# A nanobody against RusA, one substitution at a time

The surface this nanobody covers on RusA, a crossover junction endodeoxyribonuclease from Alphaproteobacteria, brings together the N-terminal strand, an alanine-rich helix bearing a tryptophan, and a loop and strand near the C-terminus.

Target sequence: MIQLPWPSSELSGHQSGRWRHKAPIVAKHRAWAKAAAMAAGASEFRGAGDIRVIVTFYPPNRRGDRVNFPNRMKPYFDGIADALKVNDSRFLPSYHFAEPVAGGKVVVVIG

Starting nanobody: QLQLQESGPGLVKPSETLSLTCTVSGGSVSSPAYWWGWIRQPPGKGLEWIGHIFGGGYRNYEPSLENRVTISVDTSKNQFSLKLSSVTAADTAVYYCARNLHGDQADHRGQGTLVTVSS

Structure prediction before any mutation:
């Protein structure tokens, strides 16, 4: 089980034209996810085929459109893929939406 | 074995700054695997989340306290701290430091320290 910060709204895939200002944010989230996955015991993934990835969103409040939350996940998937030494094209994600918690979080379970 | 130990003054005068330190052993406060936070319980009330910090430097605070709260990390001492400015009697509580604190849930808490705000 991998617990990650609530992802920045600046990671939305629909915000174009400002990628230079987003590059540090993308890199930071990717590094967080790689390190958190390794600390949770992730290692080189054996086998072929799809890798199930269960994502649960715990937003910090009731604002925002739940359907847009997955748009922020790409850096986290890249970081997890780094830890597993796979391409993230193998990920088969499922998304779940929980009640808000103070501070927010995202929980990721592999398999 | 992970241990969390709160330290700081138990009595603070109104309008002054409450300052507490949590010393961590058996883990690193800068580790991106963990969250470090403060939660409090006023007398006769439920737990009130104050804020937390992700080991990579990400901080969140309770909105009603945001203007008065600072959570800081000292990696050389493996500690994190709480400063709450301009205290009143309403800030009297048992204060806990905690690992993986989200809302009122944590996987490890310290024993707590009572801080009384009194003239």
């Amino acid at each position: 089980m991998i617990q990650l910060p609530w992802p920045s709204s600046e990671l939305s895939g629909h915000q174009s034209g400002r990628w230079r200002h987003k590059a540090p944010i993308v890199a930071k989230h990717r590094a967080w996810a790689k390190a958190a996955a390794m600390a949770a015991g992730a290692s080189e993934f054996r086998g072929a085929g799809d890798i199930r990835v269960i994502v649960t969103f715990y937003p910090p409040n009731r604002r925002g459109d739940r359907v847009n939350f997955p748009n922020r996940m790409k850096p986290y998937f890249d970081g997890i893929a780094d830890a597993l030494k796979v391409n993230d094209s193998r990920f088969l994600p499922s998304y779940h939406f929980a009640e808000p918690v103070a501070g927010g979080k995202v929980v990721v379970v592999i398999g | 074995q992970l241990q969390l130990q709160e330290s700081g003054p138990g009595l603070v005068k109104p309008s002054e700054t409450l300052s507490l330190t949590c010393t961590v052993s058996g883990g690193s406060v800068s580790s991106p695997a963990y969250w470090w936070g403060w939660i409090r319980q006023p007398p006769g009330k439920g737990l009130e989340w104050i804020g937390h910090i992700f080991g990579g430097g990400y901080r969140n605070y309770e909105p009603s306290l945001e203007n008065r709260v600072t959570i800081s990390v000292d990696t050389s001492k493996n500690q994190f701290s709480l400063k709450l400015s301009s205290v009143t009697a309403a800030d009297t509580a048992v204060y806990y430091c905690a690992r993986n604190l989200h809302g009122d849930q944590a996987d490890h808490r310290g024993q707590g320290t009572l801080v009384t705000v009194s003239s």

All structures and binding outcomes here are computed predictions, not assay measurements. Numbering is sequential along each chain and follows no antibody scheme.

At the start, the binder's F54 and Y58 rest against target P5 and W32, its W35 against target L4 and P5, and its P32 against target A35. Binder W49, H52 and N60 cover the loop around target G103, and binder H102 meets target K105. Each design makes one substitution in the parent, the best nanobody so far.

## Design 1: G56N

True or false: compared with the parent, G56N changes binding very little.

Prediction: False; binding deteriorates.

Binder G56, in CDR2, has no steady target contact, yet asparagine leaves the complex without a reliable pose. Contacts do not explain this; the turn may need glycine's backbone freedom. The parent stays.

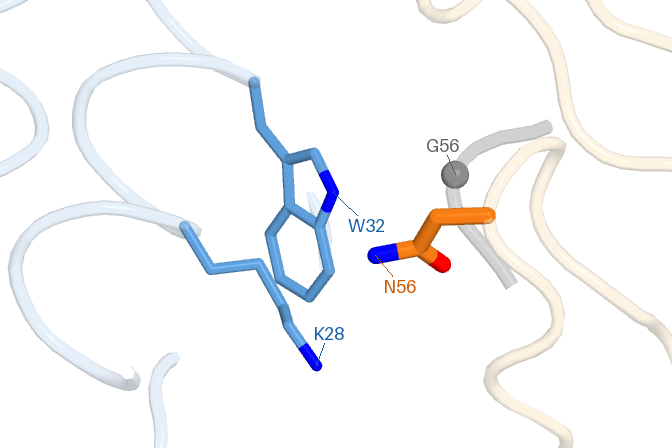
G56N laid onto the parent's pose near target K28 and W32, with the old side chain gray, the new one orange and target residues blue. The close-ups each come from a single predicted structure, whose polar contacts are dashed; the text goes by what most predictions agree on, which may be fewer bonds.

## Design 2: G57E

What is G57E likely to do to binding?

Prediction: Likely enhance it.

Glycine at this CDR2 position makes no lasting contact. Glutamate lies against target K28, forms a salt bridge with it and hydrogen-bonds to target W32, while binder A33 settles against target A36. A carboxylate plausibly suits both the lysine's positive charge and the indole NH. G57E is carried forward.

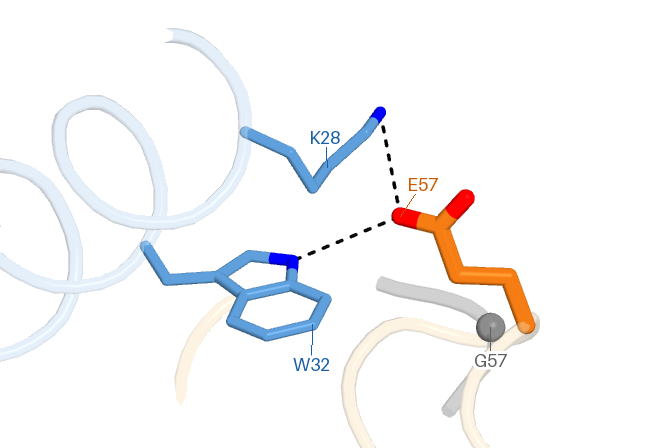
G57E with target K28 and W32.

## Design 3: D104L

Is D104L likely to strengthen binding?

Prediction: No, it is probably neutral.

Neither aspartate nor leucine at this CDR3 position steadily engages RusA, which may be why the charge matters little. Elsewhere, binder N60 gains a hydrogen bond to the backbone of target G103, and binder A33 leaves target A36. The parent keeps D104.

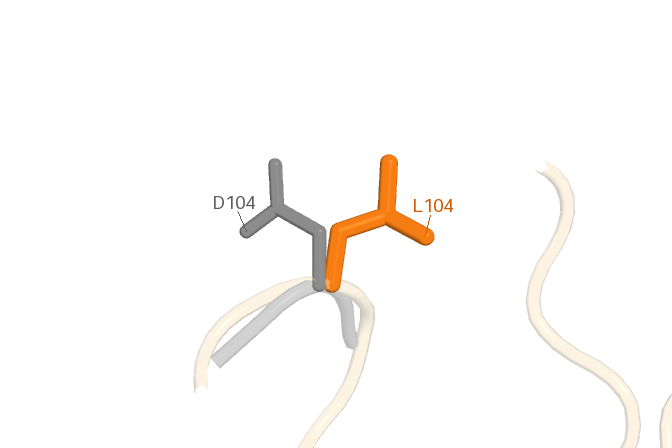
D104L, with no target residue close enough to draw.

## Design 4: G55L

Does G55L improve binding, or is it a liability?

Prediction: It improves binding greatly.

Where glycine has no steady contact, this CDR2 leucine only grazes target W32. More happens elsewhere: binder P32 and A33 meet target A39, and binder W35 hydrogen-bonds to the backbone of target Q3. Packing is lost between binder A33 and target A36, and between binder E57 and target K28. Leucine may act indirectly, by adjusting how the nanobody sits. G55L joins the parent.

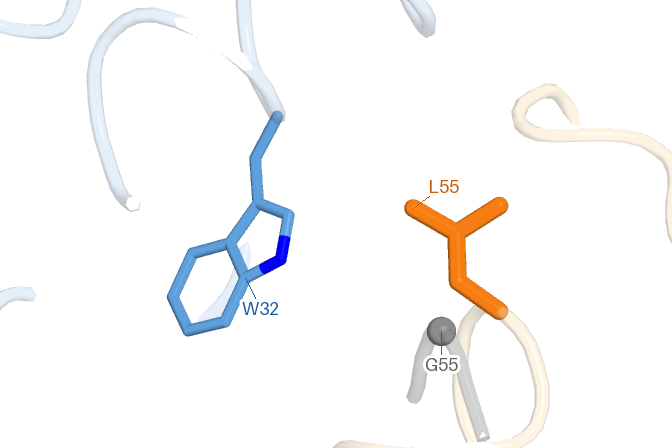
G55L with target W32.

## Design 5: H102I

True or false: H102I leaves binding much as it is in the parent.

Prediction: False; binding deteriorates sharply.

In CDR3, histidine hydrogen-bonds to target Q3 and leans on target K105. Isoleucine keeps the K105 contact and adds target V101, but its side chain cannot hydrogen-bond. Binder W35 also loses its bond to Q3. New contacts elsewhere apparently cannot replace these polar links, and H102 stays.

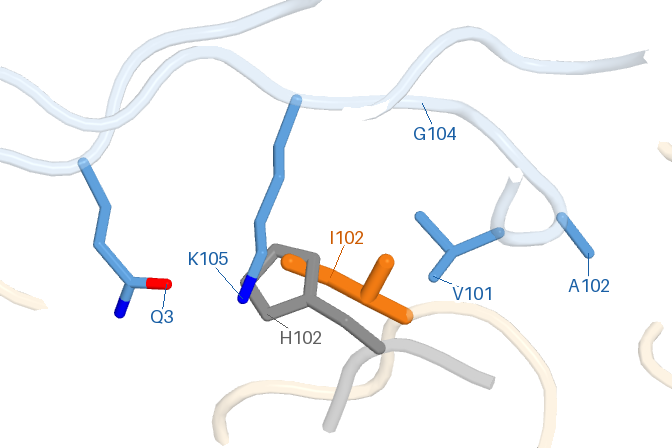
H102I with target Q3, V101, A102, G104 and K105.

## Design 6: N100F

What is N100F likely to do to binding?

Prediction: Likely diminish it severely.

Binder N100, in CDR3, just brushes target Q3. With phenylalanine, no dependable pose emerges, perhaps because a large ring crowds this polar spot. The parent is unchanged.

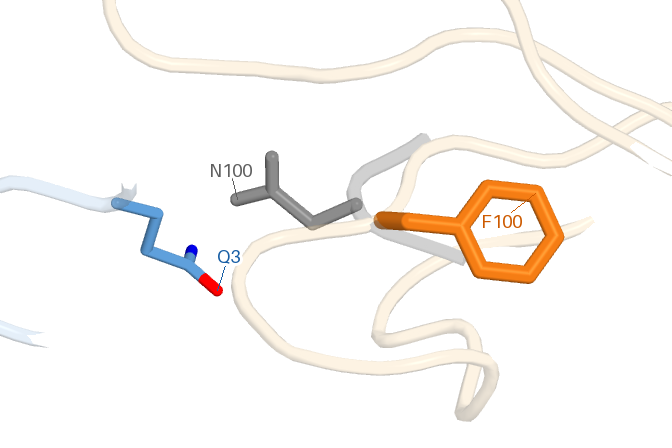
N100F laid onto the parent's pose near target Q3.

## Design 7: G103F

Is G103F in the binder likely to strengthen binding?

Prediction: No, it probably weakens it greatly.

This CDR3 glycine lightly touches target V101 and A102, and the phenylalanine variant cannot be placed with confidence. There may be no room for a ring so near the target's loop. Glycine stays.

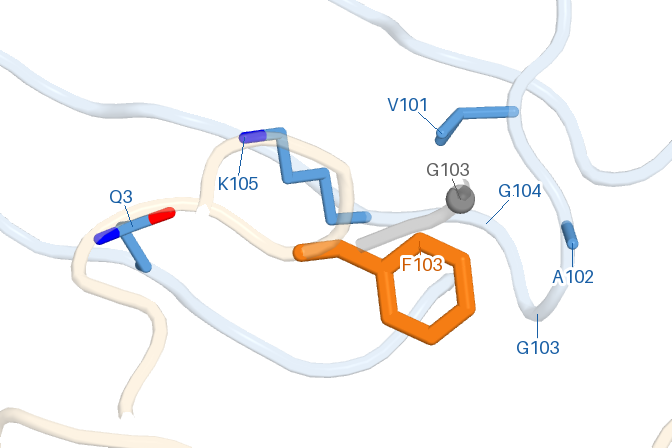
Binder G103F laid onto the parent's pose near target Q3 and V101 through K105.

## Design 8: P32A

Does P32A improve binding, or is it a liability?

Prediction: It improves binding.

In CDR1, proline sits against target A35 and A39, while alanine retains only A35. Contacts alone do not explain the gain, though releasing proline's backbone constraint may help the loop fit the helix. P32A is carried forward.

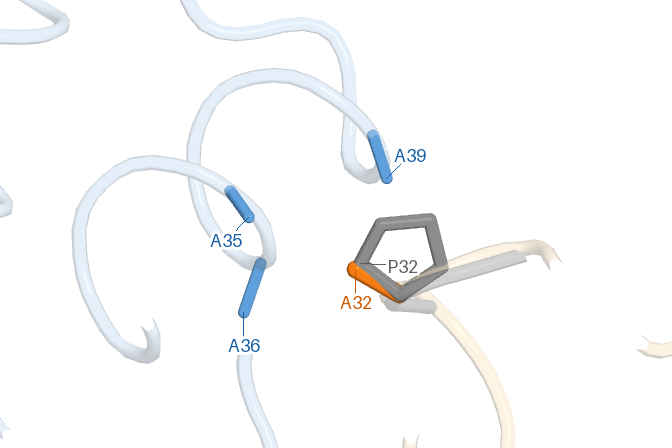
P32A with target A35, A36 and A39.

## Design 9: E57S

True or false: compared with the parent, E57S makes little difference to binding.

Prediction: False; binding becomes far weaker.

Serine gives up glutamate's salt bridge to target K28 and hydrogen bond to target W32. Short and uncharged, it finds no steady partner. A new backbone hydrogen bond between binder G103 and target A102 does not appear to compensate, so E57 remains.

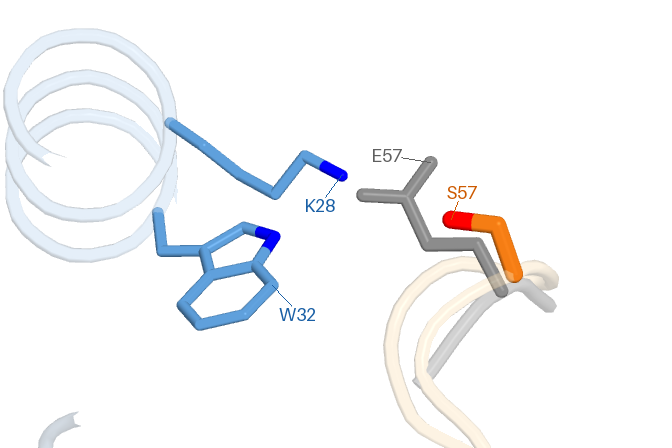
E57S with target K28 and W32.

## Design 10: Y58F

What is Y58F likely to do to binding?

Prediction: Likely nothing.

Either ring at this CDR2 position rests against target P5 and W32, suggesting that tyrosine's hydroxyl contributes little. The parent keeps Y58.

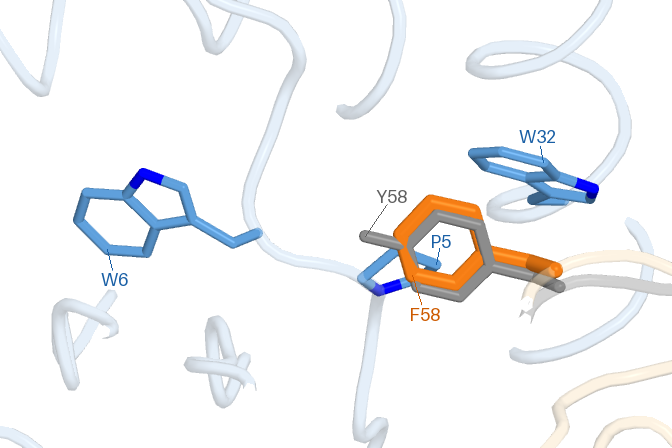
Y58F with target P5, W6 and W32.

## Design 11: E57T

Is E57T likely to strengthen binding?

Prediction: No, it probably weakens it severely.

Glutamate links CDR2 to target K28 and W32, whereas threonine yields no trustworthy pose. Like serine, it lacks the reach and charge that seem to matter here. The parent stands.

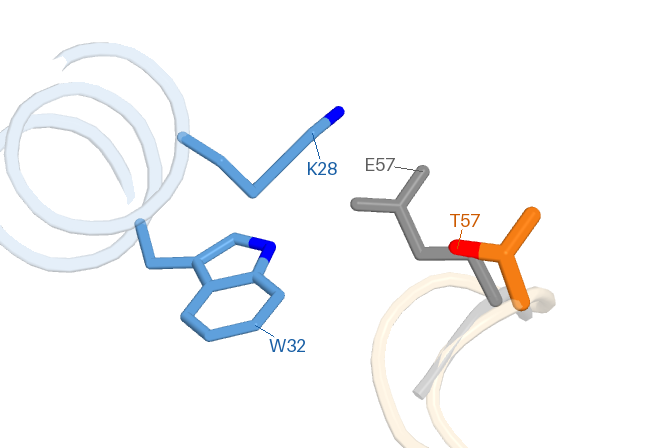
E57T laid onto the parent's pose near target K28 and W32.

## Design 12: A32G

Does A32G improve binding, or is it a liability?

Prediction: It is a major liability.

The CDR1 alanine nestles against target A35, while glycine only skims target A35, A36 and A39. Binder W35 and H102 also lose their hydrogen bonds to target Q3. Alanine may offer a useful methyl group without proline's constraint or glycine's looseness, and it is retained.

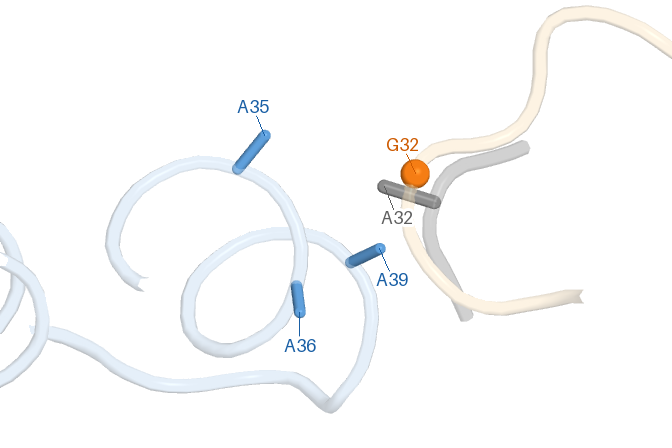
A32G with target A35, A36 and A39.

## Design 13: E57W

True or false: E57W hardly changes binding relative to the parent.

Prediction: False; binding deteriorates greatly.

Tryptophan removes the carboxylate that engages target K28 and W32, and the nanobody's placement becomes uncertain. Bulk seems no better a replacement for that charge than a small hydroxyl. E57 stays.

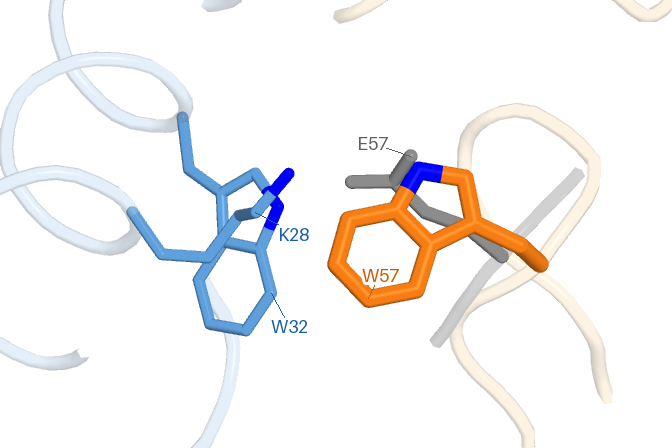
E57W laid onto the parent's pose near target K28 and W32.

## Design 14: N100R

What is N100R likely to do to binding?

Prediction: Likely diminish it sharply.

Arginine presses against target Q3, which asparagine only brushes. Binder W35 and H102 lose their hydrogen bonds to Q3, and H102 instead contacts target V101 and hydrogen-bonds to target K105. Together with N100F, this suggests that large side chains here disturb the arrangement around Q3. N100 remains.

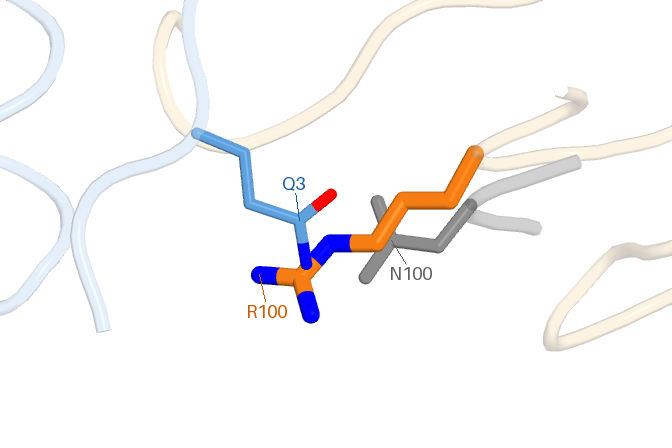
N100R with target Q3.

## Design 15: S31R

Is S31R likely to strengthen binding?

Prediction: No, it probably makes it far weaker.

In CDR1, serine grazes target A39, but arginine finds no lasting contact. Binder H102 loses its bond to target Q3, although binder L55 and G103 gain contacts. A long, charged side chain may fit poorly beside this alanine-rich stretch of helix. S31 is kept.

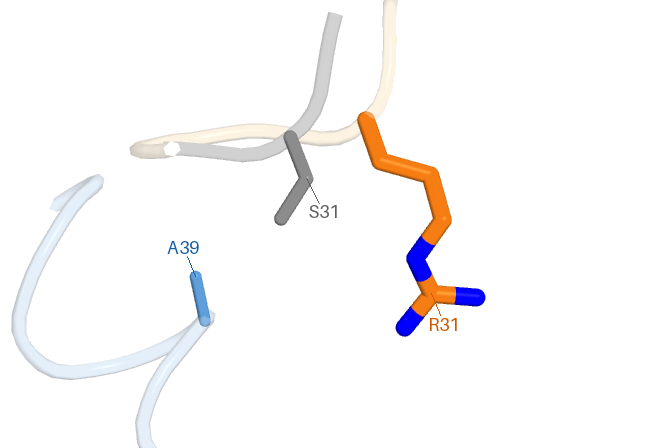
S31R with target A39.

## Design 16: Y58D

Does Y58D improve binding, or is it a liability?

Prediction: It is a severe liability.

Aspartate keeps tyrosine's contact with target W32 but loses target P5. Despite some new packing elsewhere, binder E57 loses its salt bridge to target K28, and binder W35 its bond to target Q3. Since phenylalanine is tolerated, the ring is probably what this nonpolar patch needs. Y58 stays.

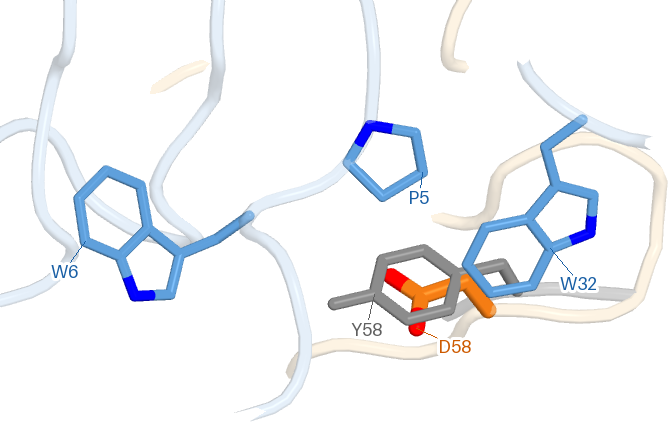
Y58D with target P5, W6 and W32.

## G57E, G55L and P32A together

The best design overall is design 8, which carries these three substitutions. It has a confidently modelled interface and is predicted to bind far better than the starting nanobody.

Final nanobody: QLQLQESGPGLVKPSETLSLTCTVSGGSVSSAAYWWGWIRQPPGKGLEWIGHIFLGEYRNYEPSLENRVTISVDTSKNQFSLKLSSVTAADTAVYYCARNLHGDQADHRGQGTLVTVSS

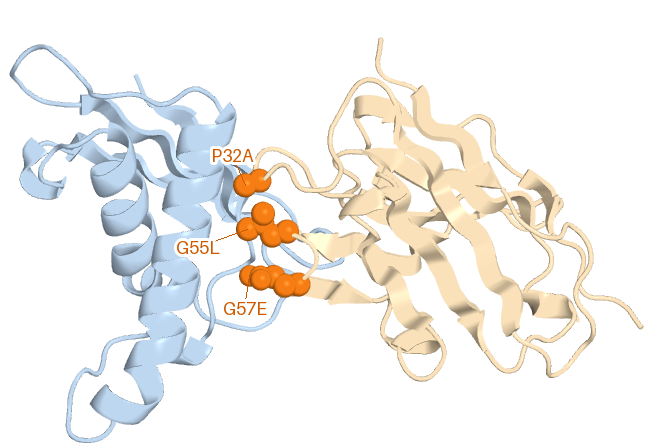
The whole final complex, with the target pale blue, the binder pale orange and side chains that differ from the start as orange spheres.

So what does RusA want from a binder? The predictions favor aromatic rings at binder positions 54 and 58 over target P5 and W32, with tyrosine or phenylalanine serving at 58. Beside them, they favor glutamate at 57, reaching target K28 and W32, and leucine over glycine at 55. Against the helix, alanine suits binder position 32 better than proline or glycine.

They also favor hydrogen bonds from binder W35 and H102 to target Q3, which many of the poorer designs disrupt. Binder W49 and N60 hold the loop around target G103, although they, like W35 and F54, are not varied here.

The predictions argue against large side chains at binder positions 31, 100 and 103, asparagine at 56, aspartate at 58, isoleucine at 102, and losing the carboxylate at 57.